# Fitting a minibinder to bleomycin resistance protein

Let's begin with the surface our binder covers. On the bacterial bleomycin resistance protein, a patch of strands presents aromatic side chains, and the adjoining loops add phenylalanines and acidic residues.

Here is the target: MIVHQTCPVLRIEDAREALNFWCETAGFAKDWEHRFEPGFPLYVQVSRGGLVLHLSQHQGDAPPGGLVFVRLEGLAAFCTELQQAGLAVAIRDQDWGQEMELRDPFGNRIRFCETPPAG

And here is our starting minibinder, 64 residues long: GLTPAQRERLRRAARYAVRAYAEAESETAKDVIVSLSFRFLREMGYTLDDIRRMVREEWRAYLQ

Modelled complex:
């Protein structure tokens, strides 16, 4: 089995609100979008630091309230940036590492986790 | 059979999908566009044969 890309799909409702949150506030790049015609459901890819997400208004794609677990480096700087953008996020110390939960307006959650470097 | 209104709606959707596919910059985007196009149009009640025929017609028109 060879996997080319993994793209979690998250349910969104209002397209403008979704793009404002993920791109303007959370600093994700909007990579591409697709909509059959004006007023039809939006499907969009956003990305940051190797994290690729798909955001979909399509009823058949994802149920509301998705959850993604993300391992990364640079959590403290990321948390500071999001706080400066006005988000109520905080790092929690866990036995396995530091964790920060990002919640979008639609009930989707990303749990970012950074473990201490080996050594 | 499709009514004239149903056919025109299918044609517009197929035209948009063909252009989006041709202009997509990644294989992931192309795959999503294809998947969404067929699923969405089937959910609207179009048969697979009608969708395929219209996509072929619009692809040929795009290449002109």
């Amino acid at each position: 089995m060879i996997v080319h890309q993994t793209c979690p799909v998250l349910r969104i409702e209002d397209a403008r609100e979704a793009l404002n949150f993920w791109c303007e506030t959370a600093g994700f790049a909007k990579d591409w979008e697709h909509r059959f015609e004006p007023g039809f459901p939006l499907y969009v890819q956003v990305s940051r630091g190797g994290l690729v997400l798909h955001l979909s208004q399509h009823q058949g794609d994802a149920p509301p309230g998705g959850l993604v677990f993300v391992r990364l480096e640079g959590l403290a700087a990321f948390c500071t940036e999001l706080q400066q953008a006005g988000l109520a996020v905080a790092i929690r110390d866990q036995d396995w590492g530091q964790e920060m939960e990002l919640r979008d307006p639609f009930g989707n959650r990303i749990r970012f986790c950074e473990t201490p470097p080996a050594g | 059979g499709l009514t004239p209104a149903q056919r025109e709606r299918l044609r517009r959707a197929a035209r948009y999908a063909v252009r989006a596919y041709a202009e997509a910059e990644s294989e992931t985007a192309k795959d999503v566009i294809v998947s969404l196009s067929f699923r969405f149009l089937r959910e609207m009640g179009y048969t697979l044969d009608d969708i395929r025929r219209m996509v072929r017609e619009e692809w040929r028109a795009y290449l002109q």

The binder's second helix lies across the patch, from target W32 to target F40, while its first helix meets the loop carrying target F36 and E37. All structures and binding outcomes here are computed, and none has been measured. Each step makes one mutation in the working design, meaning the best design so far.

## Around the target's phenylalanine loop

We start in the binder's first helix, where R19→E is predicted to help binding greatly. Neither side chain holds a steady contact with the target, so direct contacts don't explain this. Elsewhere, binder R9 gains a salt bridge to target E37, while binder A13 and Y16 settle against target F36 and P38, respectively. Perhaps the charge reversal shifts how the helix sits. We keep E19.

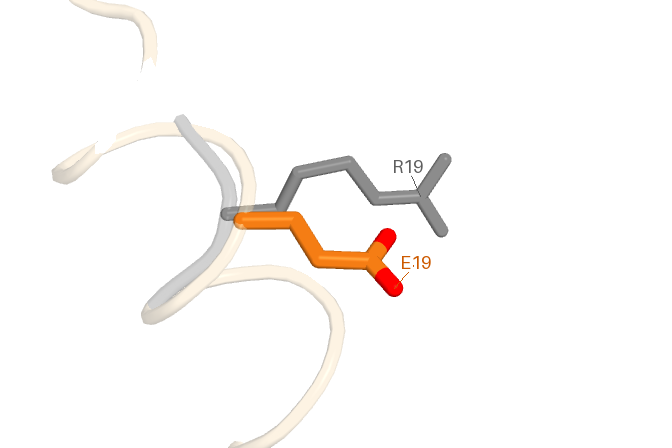
Binder R19→E, with the old side chain gray and the new one orange; target residues, blue in the close-ups, are too distant to appear here. Only one of the repeated predictions is pictured each time, with dashes for its possible hydrogen bonds; the text counts only contacts that most of the models share.

Next we score L41→K, in the second helix, and the computed verdict is a large loss. Leucine rests against target F36, whereas the lysine variant cannot be placed reliably. A charge is probably a poor substitute for a hydrophobic contact with that ring.

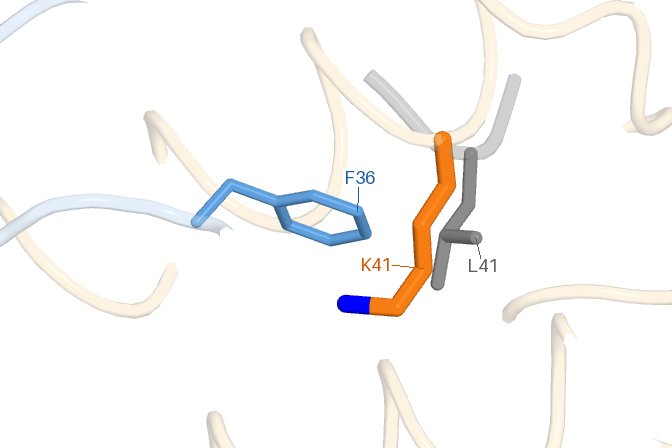
Binder L41→K beside target F36.

With R9→K, the complex is expected to form far less readily. Arginine makes the salt bridge to target E37, and with lysine the binding arrangement becomes uncertain. Both are positive, so arginine's reach and broader hydrogen-bonding group may be what matters.

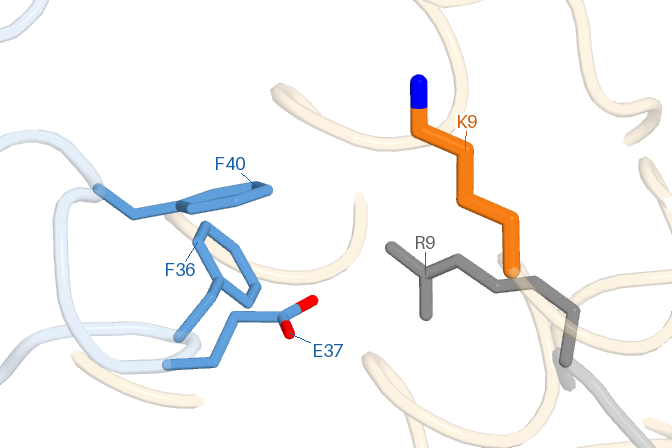
Binder R9→K with target F36, E37 and F40.

The M44→E mutation is neutral for predicted binding. Methionine lies against target F36 and F40, while glutamate only grazes them. These contacts seem dispensable, but with nothing gained, the working design keeps methionine.

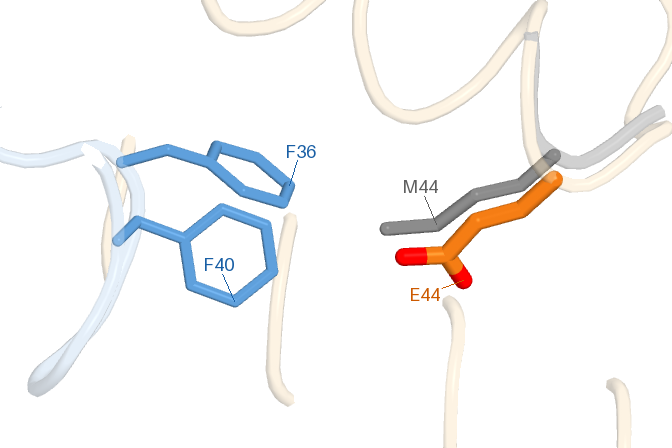
Binder M44→E near target F36 and F40.

For A13→E, the modelled verdict is a large loss. Alanine sits against target F36, and glutamate leaves no dependable picture of the complex. Likely the larger side chain crowds the ring, and its charge may repel target E37.

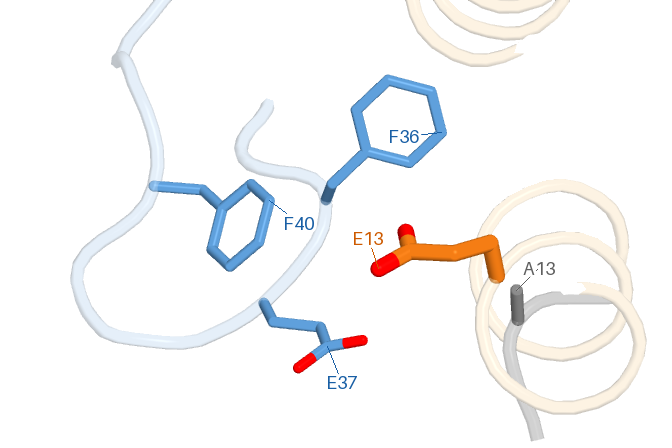
Binder A13→E alongside target F36, E37 and F40.

## The target's aspartate and aromatic strands

Upon R39→H, the complex is predicted to form much less readily. Arginine pairs with target D61, while the histidine variant has no convincing placement. Shorter and mostly uncharged at neutral pH, histidine presumably cannot sustain that salt bridge.

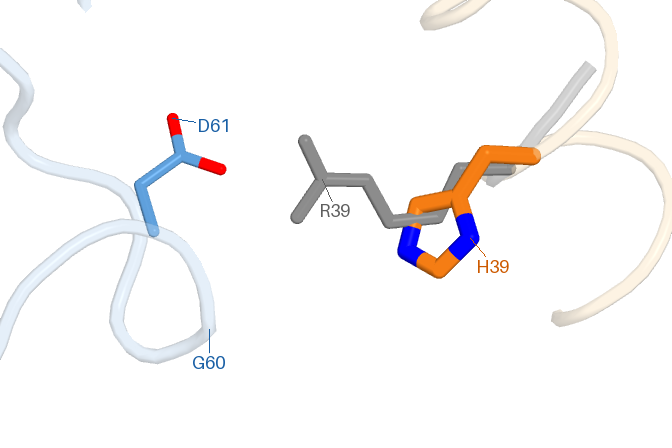
Binder R39→H, laid onto the earlier design's pose, with target G60 and D61.

The I33→Y mutation badly hurts predicted binding. Isoleucine nestles against target H34, and with tyrosine we can no longer say where the binder sits. The long, polar-tipped ring may simply not fit.

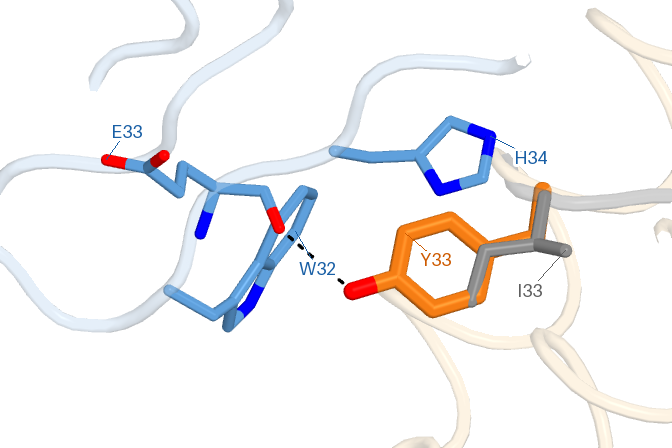
Binder I33→Y with target W32, E33 and H34.

Now we score S26→V, in the loop between the binder's first two helices, and the prediction is a large loss. Serine only brushes target W32, and the valine variant yields no trustworthy arrangement. The contacts leave this unexplained, though branched valine might disturb the turn.

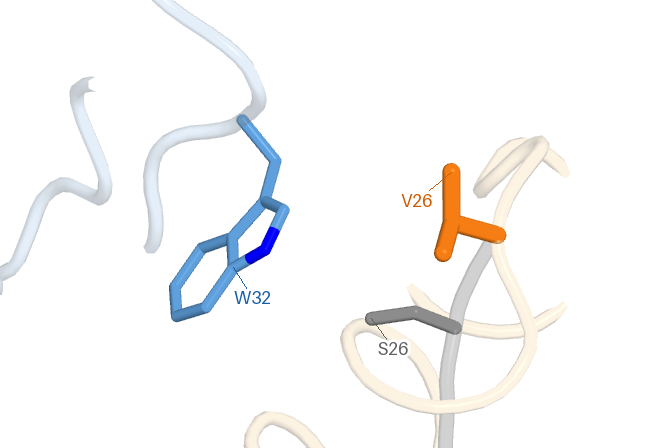
Binder S26→V near target W32.

With A29→F, the complex is expected to form less readily. Alanine touches target W32, and phenylalanine reaches target H34 as well. Other contacts appear too, but binder R9 loses its salt bridge, and binder L41 and M44 leave target F36. The ring may make room for itself by shifting the binder.

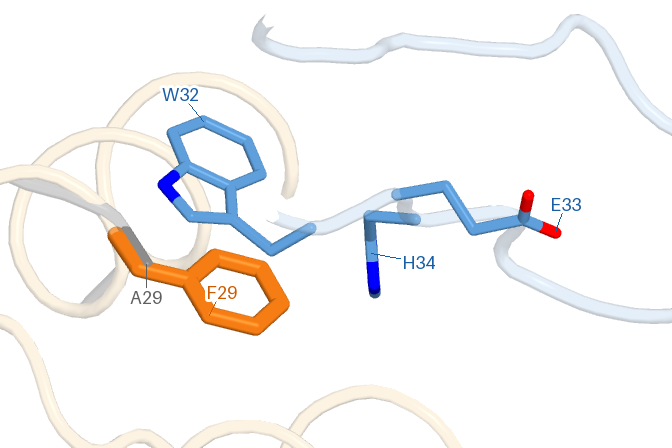
Binder A29→F with target W32, E33 and H34.

## Along the face of the binder's second helix

The binder's F40→I mutation helps predicted binding. Its phenylalanine contacts target F36, F40 and H58, while isoleucine retains just the two target phenylalanines. A more compact hydrophobic group seems to fit those rings better, even as it touches less. I40 joins the working design.

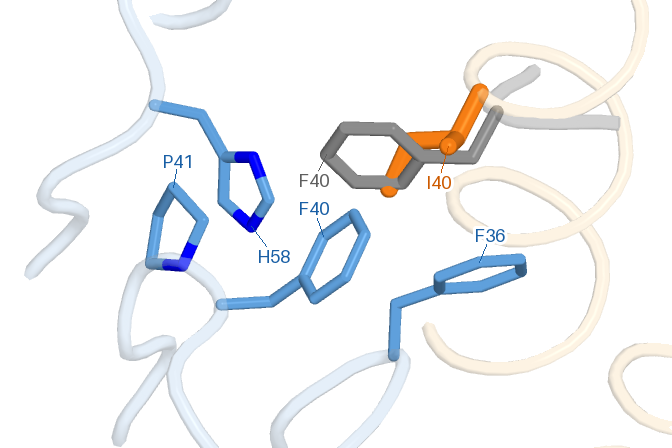
Binder F40→I among target F36, F40, P41 and H58.

For L36→I, the computed verdict is neutral. Both isomers lie against target Y43 and H58, and isoleucine adds target H34 with no evident benefit. Either shape appears to serve, and leucine stays.

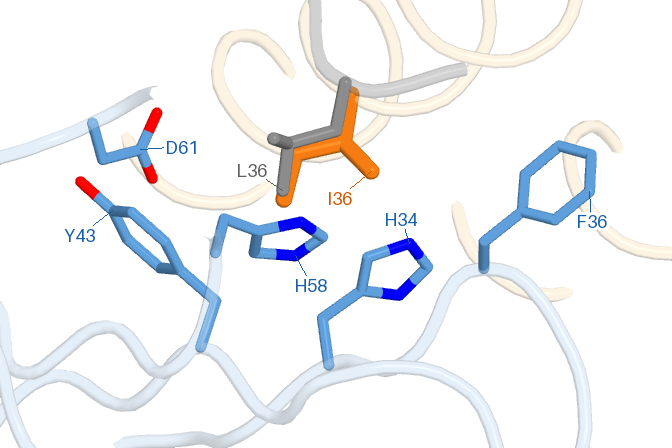
Binder L36→I with target H34, Y43 and H58 among its neighbours.

Upon A29→L, the complex is predicted to form about as readily. Like phenylalanine earlier, leucine keeps alanine's contact with target W32 and adds target H34, but now nothing is lost elsewhere. It may be easier to accommodate than a rigid ring. We retain alanine.

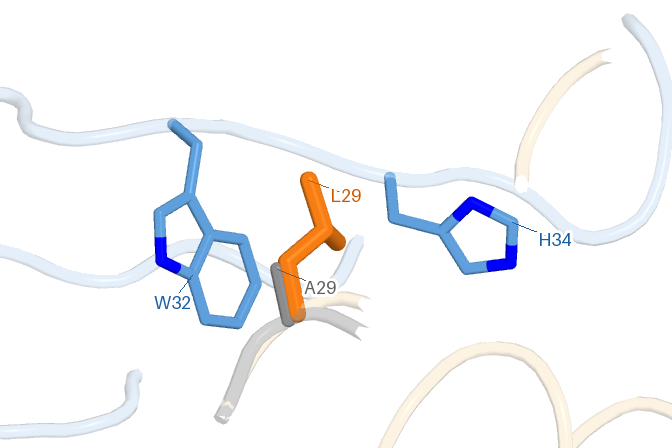
Binder A29→L beside target W32 and H34.

The I40→A mutation is predicted to hurt binding. Isoleucine spans target F36 and F40, whereas alanine reaches only F36, and a new contact between binder L36 and target H34 does not compensate. Taken together, the three residues seen here suggest that a medium size fits best.

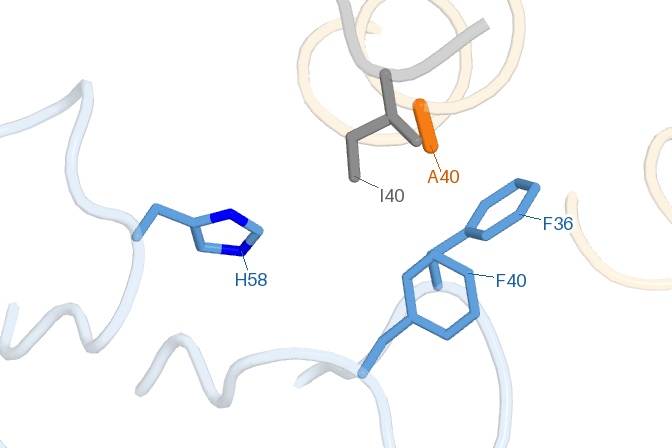
Binder I40→A with target F36, F40 and H58.

We score V32→F, and the modelled verdict is a large loss. Valine sits against target W32 and Y43, while phenylalanine trades Y43 for target H54. The binder's first helix also rearranges: R12 replaces R9 as the salt-bridge partner of target E37, and binder Y16 leaves target E37 and P38 for H34 and a hydrogen bond to the backbone of target R35. The extra bulk probably pushes the binder into a poorer position.

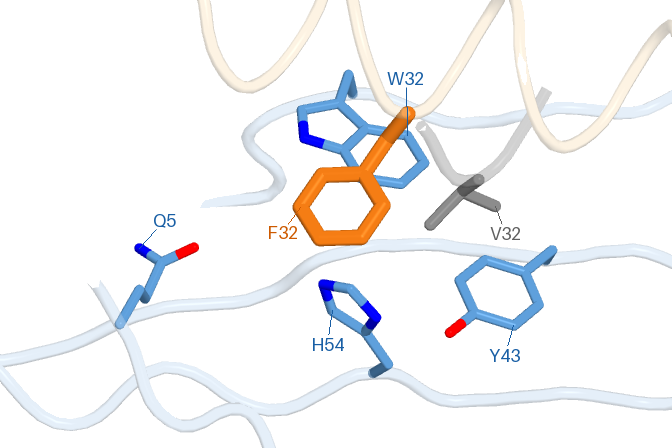
Binder V32→F among target Q5, W32, Y43 and H54.

## The binder's connecting loop and first helix

With E25→K, the complex is expected to form about as readily as before. Neither residue at this loop position engages the target steadily, which may be why reversing the charge matters so little. Glutamate stays.

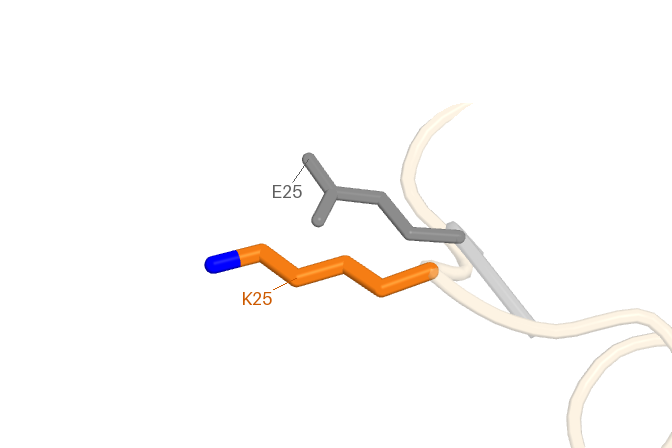
Binder E25→K, with no target residue near enough to draw.

The A13→G mutation helps predicted binding. Alanine presses on target F36, while glycine only skims F36 and E37. Binder R12 gains a salt bridge to target E37, and binder M44 lets go of target F36. Recalling glutamate at this position, we can infer that space is tight, and that removing the methyl lets the helix settle against the target's loop. We keep G13.

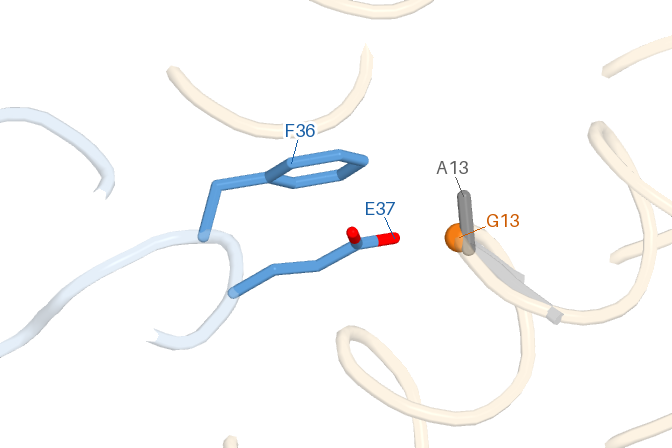
Binder A13→G beside target F36 and E37.

## The whole interface

Our best design carries R19→E, F40→I and A13→G, and is predicted to bind far better than the start, with a confidently modelled interface.

Its sequence is: GLTPAQRERLRRGARYAVEAYAEAESETAKDVIVSLSFRILREMGYTLDDIRRMVREEWRAYLQ

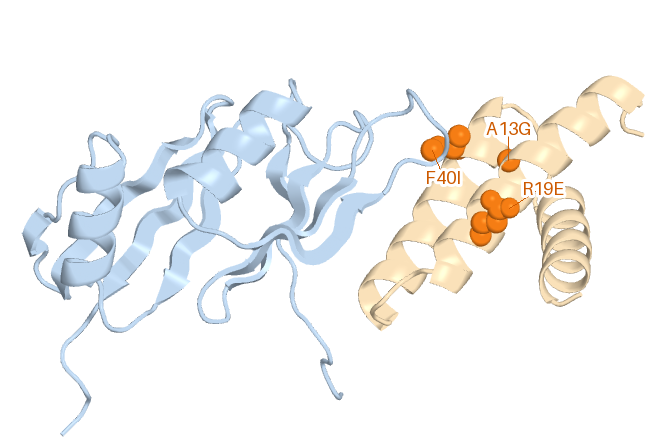
The final complex, with the target pale blue, the binder pale orange and side chains that differ from the start as orange spheres.

So what does this target want? The predictions favor compact hydrophobic side chains along the binder's second helix: V32 against target W32 and Y43, I33 against target H34, leucine or isoleucine at 36 against target Y43 and H58, I40 against both target phenylalanines, and L41 against target F36. Binder position 29 accepts alanine or leucine beside target W32.

Around that core, they favor arginines facing acids, with binder R9 and R12 at target E37 and binder R39 at target D61 and the backbone of G60. Binder T28 hydrogen-bonds to target Q5, and binder Y16 and S37 touch the phenylalanine loop, though these three, like R12, go untested. The predictions also prefer glycine at binder position 13, glutamate at 19 and serine at 26.

What they discourage in the binder is aromatic bulk at 29, 32 and 33, glutamate at 13, lysine at 41, alanine at 40, and shorter substitutes for the arginines at 9 and 39. On this surface, how well a side chain fits appears to matter more than how many neighbours it touches.